# Substitutions in a minibinder against a STAS/SEC14 domain-containing protein

The target is a STAS/SEC14 domain-containing protein from Cytophagales.

Target sequence: MILYQKPYLTIEHDESLSCLIQRWKGFATSDQFREGIKQSVLYFEEKKINKLISDTKDFAVVKKDDTDWVASHATPIMVKNGLKYMAFILPTNVFTQVSVNNFKSKADDILQIQYFDDYSKAIHWLSSL

Starting binder sequence: MLENIELVKLEKDEEYGYYEFEFKATHNGKNFAILFVTDLDIESAEVQMVEVEEGEEINAEEMELIDYDDYDLDEDEVVEQLKELAKEIIEEL

Predicted starting complex, target first:
Amino acid sequence: MILYQKPYLTIEHDESLSCLIQRWKGFATSDQFREGIKQSVLYFEEKKINKLISDTKDFAVVKKDDTDWVASHATPIMVKNGLKYMAFILPTNVFTQVSVNNFKSKADDILQIQYFDDYSKAIHWLSSL
Amino acid sequence: MLENIELVKLEKDEEYGYYEFEFKATHNGKNFAILFVTDLDIESAEVQMVEVEEGEEINAEEMELIDYDDYDLDEDEVVEQLKELAKEIIEEL
């Protein structure tokens, strides 16, 4: 079920998997990025969700301050509300991979994070849990 | 402000409506690899910078995005500098 839709972000809820799915594409400003993360936090507060897919394969840029903010602020709230397993579909852009790696190093101790290069592999892993 | 700015790569994504610029530049004797992403009007933009050695390729597993204060740089000033340059580059195409 699509819960949120912008040119740069679609957020879906898969009830059967208890999973929130973020599909990031193209360019978002810092403010747009943080708005999308805040929406995701609200869905963790409202729904019974313990899994997250963050698909950043085609996402152009995420700056350091924004990944730091997600790790220090948004992620703890989502974990408090049930998040246990996160699949990251890695961006193809090497600069953006640096940002995603910095996030994992800061969040890896409060939830289980795994990287994938393919959406189907991420779904397979989360379905096995 | 950045110095010795060199355009390495420019891509336009028509499906999602943005430009992606890769630059090299220097500041205070240090070298940077830069990703600069803009909307098509170059009104909104975001920047990522990594310190590199001369001739070095980015390695996502071993490198970190810079903290601008550590390099005596102001992110907003860098963005405005690169916007002006990006507009000039696009006008010449």

All structures and binding outcomes described here are computational estimates, and none has been measured.

## I34->K

The first trial places lysine at binder I34, a third-strand residue that only grazes target F95. With I34->K, the binder is predicted to hold the target far less firmly, and no reliable bound arrangement emerges. So slight a contact cannot explain the loss; the charge may instead disturb the binder's hydrophobic core. The starting design remains the incumbent, the best design so far.

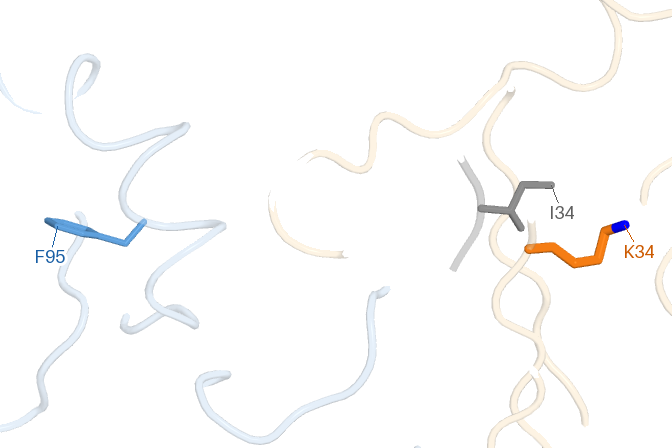
Binder I34->K near target F95, with the old side chain gray, the new one orange and target residues blue. Throughout, dashed lines are the polar contacts of just the one model drawn; the text follows the consensus of the predictions, so the two can differ.

## I34->L and L35->M

Binder I34 changes alongside L35, which rests against target V61 and F95. With both substitutions in place, predicted binding stays about level. L34 still brushes F95, while M35 keeps F95 but loses V61. Both positions remain hydrophobic, which probably explains the tolerance. Neither substitution is retained.

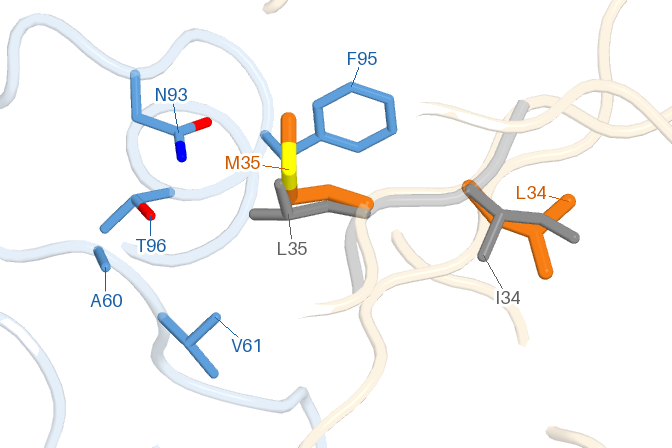
Binder L35->M and I34->L with target A60, V61, N93, F95 and T96.

## A45->V

Binder A45, on the fourth strand, has marginal contact with target F27. A45->V is expected to weaken the complex and is discarded. Valine touches F27 just as lightly, so the contacts offer no explanation, although a branched side chain might crowd the binder's interior.

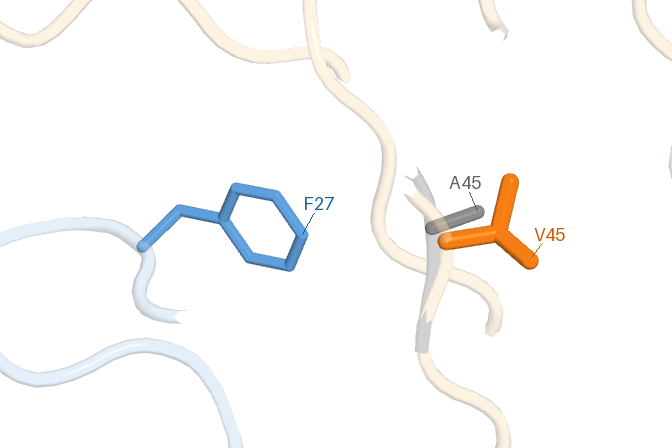
Binder A45->V near target F27.

## E22->Q

Binder E22, on the second strand, lies against target F95. In the predictions, E22->Q appears to be neutral, and the incumbent stands. Glutamine preserves the contact, suggesting that the aromatic ring needs no negative charge beside it.

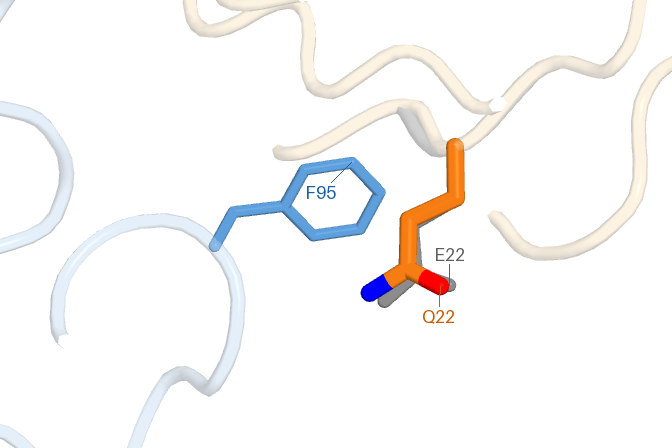
Binder E22->Q beside target F95.

## T38->F

Binder T38, on the third strand, only skims target F27. The T38->F variant's modelled grip is much looser than before, and it is rejected. Phenylalanine finds no lasting target contact, while binder L35 loses target V61 and binder S44 loses F27. These wider losses suggest that the bulky ring distorts the binding sheet.

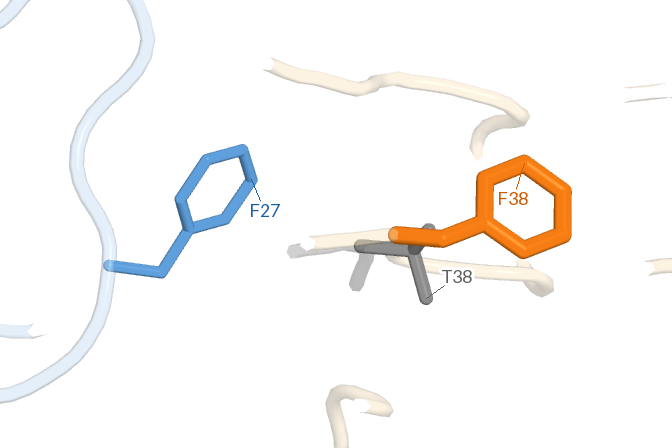
Binder T38->F near target F27.

## E22->K and D39->E

This trial reverses the charge of binder E22, beside target F95, and lengthens binder D39, which meets target F27. With both substitutions, the binder is predicted to hold the target far less firmly, and the pair is dropped. No dependable complex is obtained, and either the positive charge, the longer acid or their combination could be responsible.

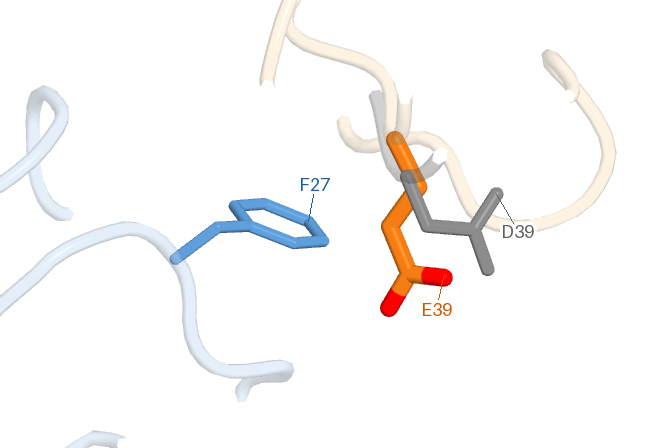
Binder D39->E with target F27.

## I58->E

Binder I58 sits in a loop against target V94 and F95. With I58->E in place, computed binding falls sharply, so isoleucine stays. Glutamate makes no persistent contact, and binder E22, Q48 and A60 lose target F95, V62 and Q97, respectively. A carboxylate is costly to bury against nonpolar side chains, and its withdrawal probably loosens the surrounding interface.

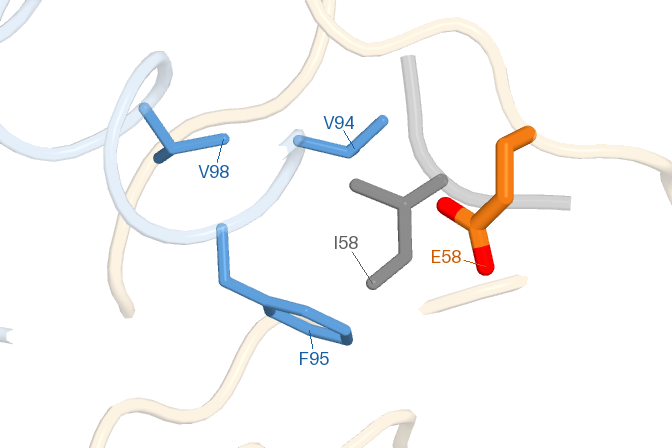
Binder I58->E with target V94, F95 and V98.

## Y16->D

Binder Y16, another loop residue, leans on target K25 and G26. Y16->D is expected to strengthen the complex, and the variant becomes the incumbent. Aspartate keeps both contacts and adds a salt bridge to K25. Charge complementarity with this lysine seems to be worth more than aromatic bulk.

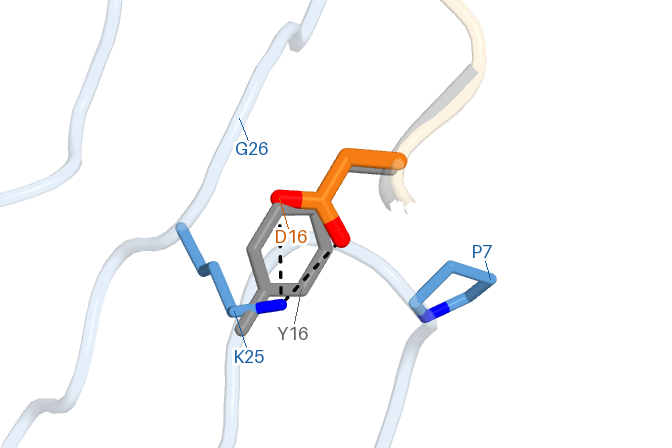
Binder Y16->D with target P7, K25 and G26.

## V37->K

Binder V37, on the third strand, nestles against target F27, A60 and V61. In the predictions, V37->K appears to compromise binding severely, and it is not kept. Lysine retains F27 and A60 and hydrogen-bonds to the target's G26 backbone, but gives up V61. Binder Y18, E22 and D39 also lose target A60, F95 and F27, respectively. One hydrogen bond apparently cannot repay the cost of a long, charged side chain in this hydrophobic patch.

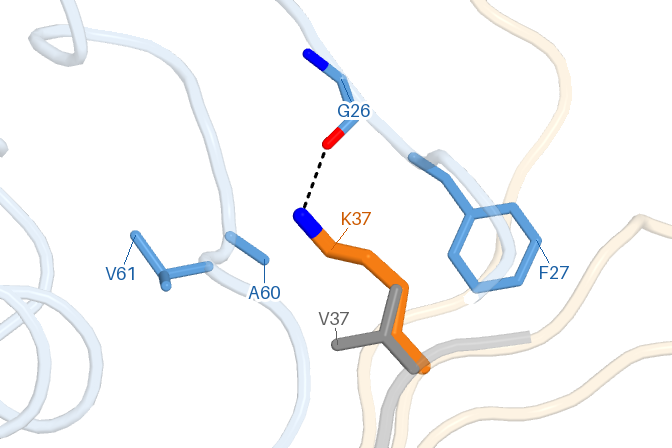
Binder V37->K with target G26, F27, A60 and V61.

## L35->N and T38->S

Two third-strand binder residues change: L35, which contacts target V61 and F95, and T38, at the fringe of target F27. The variant's predicted grip is tighter than before, and it becomes the incumbent, carrying D16 forward. N35 relinquishes V61, keeps F95 and hydrogen-bonds to the backbone of target A60, while S38 remains peripheral. Satisfying a backbone polar group is a plausible source of the gain, but neither substitution is tested alone.

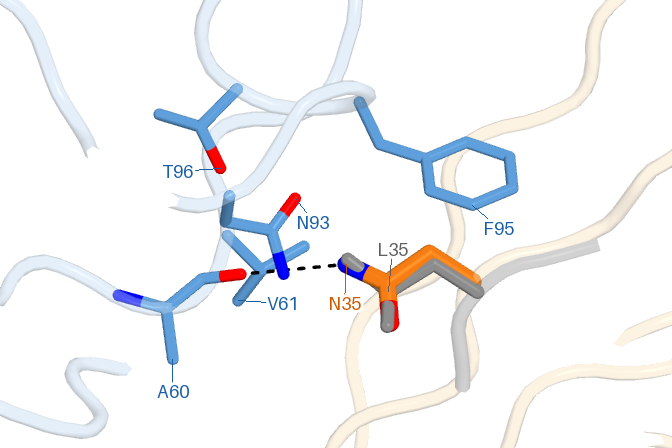
Binder L35->N with target A60, V61, N93, F95 and T96.

## I34->L

Binder I34, still only glancing off target F95, now changes to leucine alone. With I34->L, the binder is predicted to hold the target about as firmly, leaving the incumbent in place. The faint contact persists, consistent with one hydrophobic side chain replacing another in a mainly structural role.

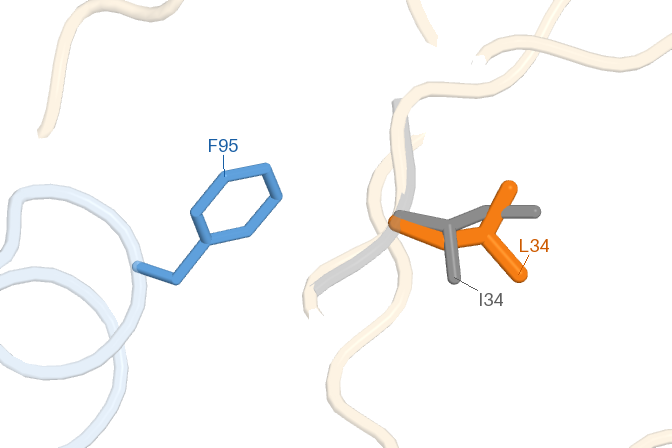
Binder I34->L near target F95.

## E20->G and E64->I

Binder E20, on the second strand, touches target A60 and hydrogen-bonds to target N93; binder E64, in a loop, just reaches target V98. With both substitutions in place, modelled binding stays about level, and neither is adopted. G20 has no stable target contact, I64 remains marginal, and binder D16 picks up contact with target G26. The bond to N93 therefore seems dispensable, although compensation cannot be excluded.

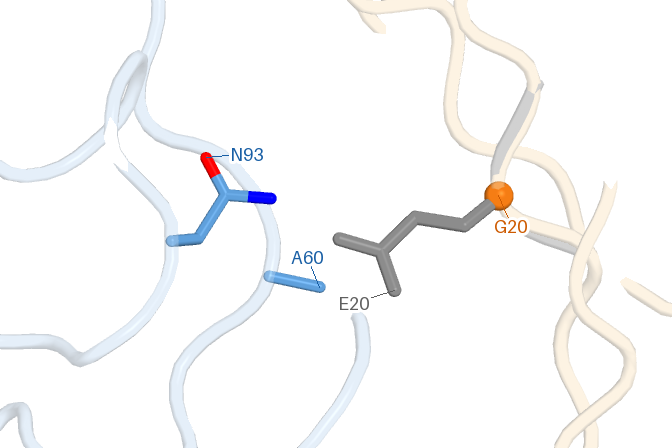
Binder E20->G with target A60 and N93.

## E46->Y and I58->V

Binder E46, on the fourth strand, contacts target F27, T29, S30 and V61 and hydrogen-bonds to the S30 backbone. It changes together with binder I58, the neighbor of target V94 and F95. The pair is expected to weaken the complex greatly and is rejected. No credible binding geometry emerges. Tyrosine may fit poorly where glutamate meets the backbone, though this trial alone cannot separate the two substitutions.

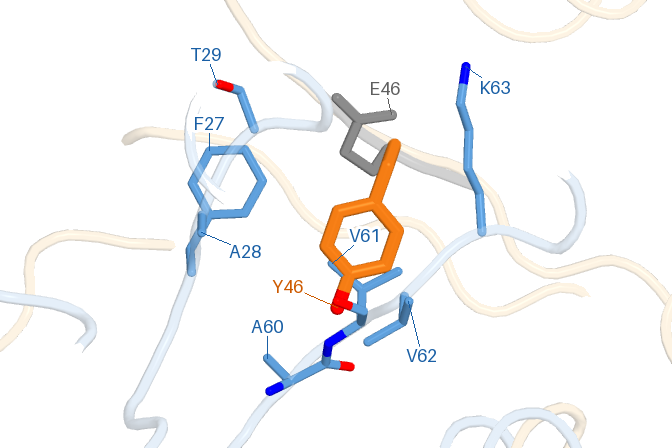
Binder E46->Y, laid onto the earlier design's pose, with target F27, A28, T29, A60, V61, V62 and K63.

## D67->N

Binder D67, in a loop, forms a salt bridge with target K64 but also lies near the like-charged target D68. In the predictions, D67->N appears to be neutral, and aspartate is kept. Asparagine still touches K64 but removes both the attraction and the repulsion, which may roughly cancel.

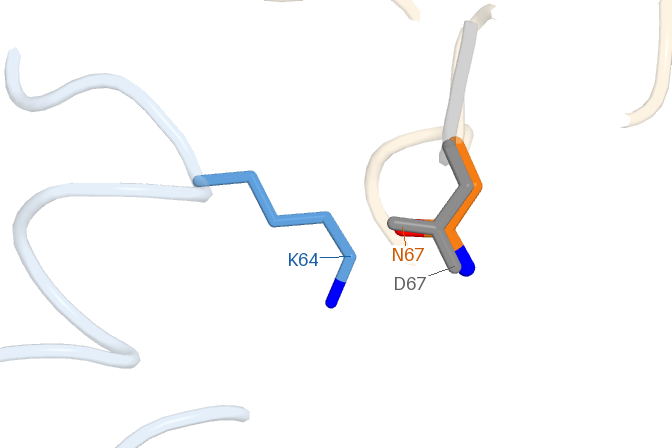
Binder D67->N beside target K64.

## E61->Y and M63->G

The binder loop residues E61 and M63 make only slight contact with target N101 and V98, respectively. The variant's computed grip is far looser than before, with no trustworthy placement on the target, and it is discarded. The original contacts do not account for this. Glycine's flexibility or tyrosine's bulk might reshape the loop that carries the interface residues I58, A60 and L65.

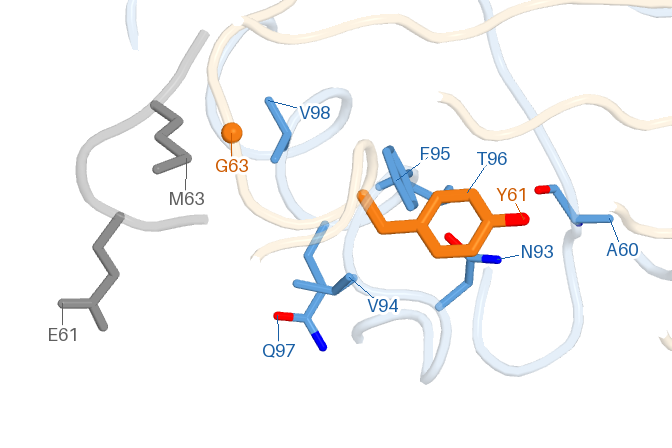
Binder E61->Y and M63->G, laid onto the earlier design's pose, with target A60 and N93 through V98.

## E20->R and L65->K

Binder E20 contacts target A60 and N93, while the binder loop residue L65 lies against target K64, V98 and S99. With both substitutions, the binder is predicted to hold the target far less firmly, and the incumbent stands. No convincing complex is modelled. Lysine would replace a nonpolar contact with a positive charge near K64, but arginine at position 20 could also be disruptive.

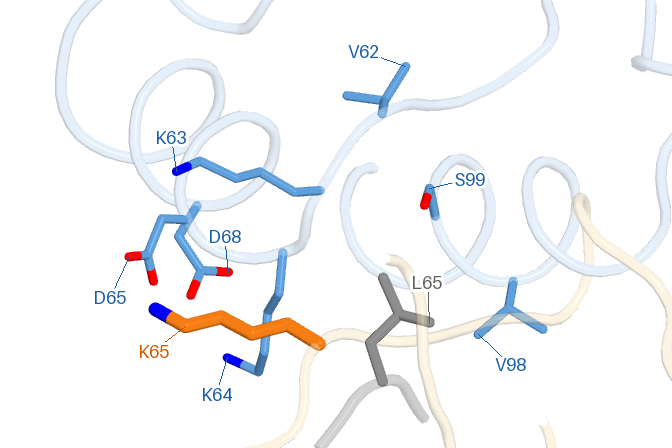
Binder L65->K, laid onto the earlier design's pose, with target V62, K63, K64, D65, D68, V98 and S99.

## I58->V

Binder I58, against target V94 and F95, is now shortened on its own. With I58->V in place, predicted binding stays about level, and the incumbent is unchanged. Valine keeps both contacts, so nonpolar character seems to matter more than exact length. This also points to E46->Y as the likely cause of the loss when the two are combined.

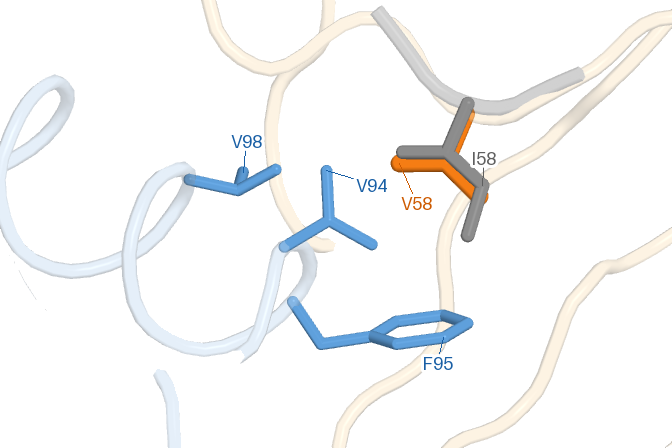
Binder I58->V with target V94, F95 and V98.

## A60->V

Binder A60, in the same loop, touches target Q97 and V98, and its backbone hydrogen-bonds to target N101. A60->V is expected to leave the complex about as strong, and it is not adopted. Valine preserves these interactions and also rests against N101. There seems to be room for a larger side chain, but little reward for it.

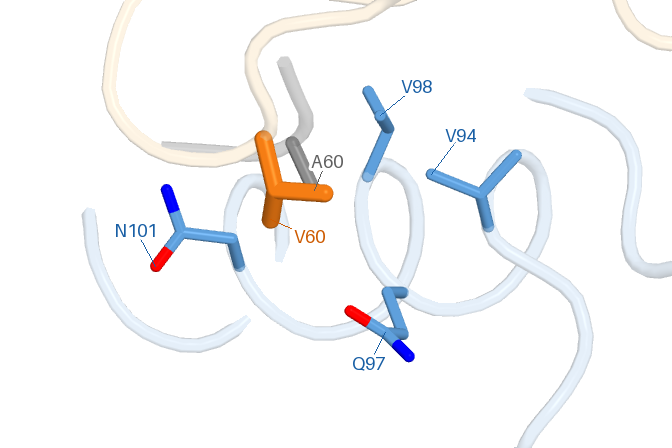
Binder A60->V with target V94, Q97, V98 and N101.

## I34->Y

This trial puts an aromatic ring at binder I34, on the margin of target F95. In the predictions, I34->Y appears to be neutral, and the incumbent is retained. Tyrosine likewise only brushes F95. Elsewhere, binder A60 loses target V98, binder E75 loses its salt bridge to target K63, and binder D67 approaches the like-charged target D65. Position 34 thus seems to accept varied, largely hydrophobic side chains, though not lysine.

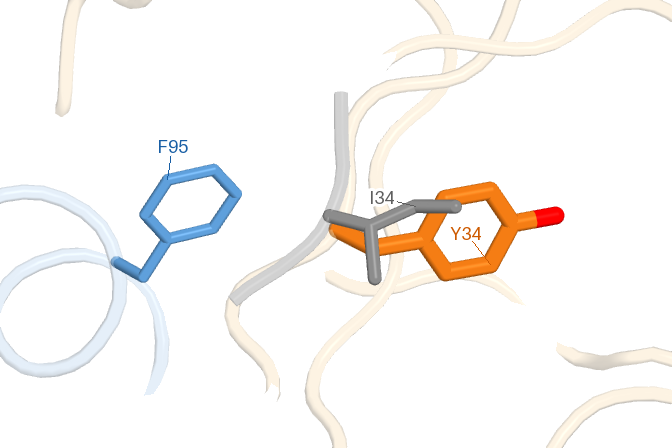
Binder I34->Y near target F95.

## The resulting design

The best design carries Y16->D, L35->N and T38->S. It is predicted to bind far better than the starting design, and its interface is modelled with confidence.

Final binder sequence: MLENIELVKLEKDEEDGYYEFEFKATHNGKNFAINFVSDLDIESAEVQMVEVEEGEEINAEEMELIDYDDYDLDEDEVVEQLKELAKEIIEEL

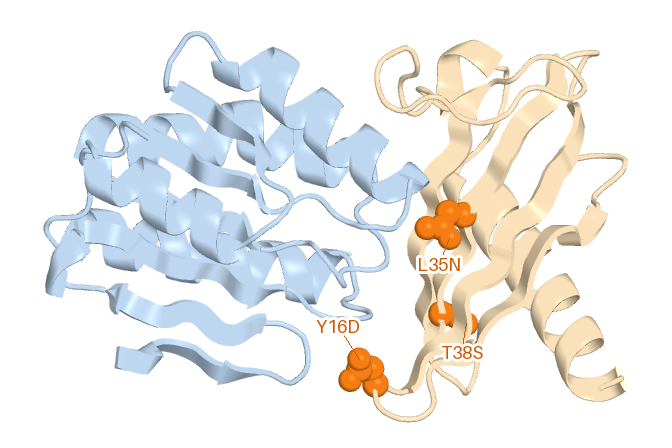
The whole final complex, with the target pale blue, the binder pale orange and side chains that differ from the start as orange spheres.

## What the target wants from a binder

The predictions favor compact nonpolar side chains over the target's hydrophobic patches: valine at binder position 37 against target F27, A60 and V61, and isoleucine or valine at 58 against target V94 and F95. Binder L65 covers target V98, though its contribution is not isolated.

Polar residues are favored where they have a specific partner. Aspartate at binder position 16 pairs with target K25, and asparagine at 35, introduced with serine at 38, reaches the target's A60 backbone. Binder E46, bonded to the target's S30 backbone, appears worth preserving. Binder Q48 hydrogen-bonds to target S99 and the V62 and F95 backbones, but is never varied. The charges on binder E22 and D67 appear optional, and binder position 60 accepts alanine or valine.

The predictions disfavor lysine at binder positions 34 and 37, glutamate at 58, and added bulk at 38, 45 and probably 46. The pairs E22->K with D39->E, E61->Y with M63->G, and E20->R with L65->K are also best avoided, without individual blame. Even residues that scarcely meet the target deserve care, probably because they hold the binding surface in shape.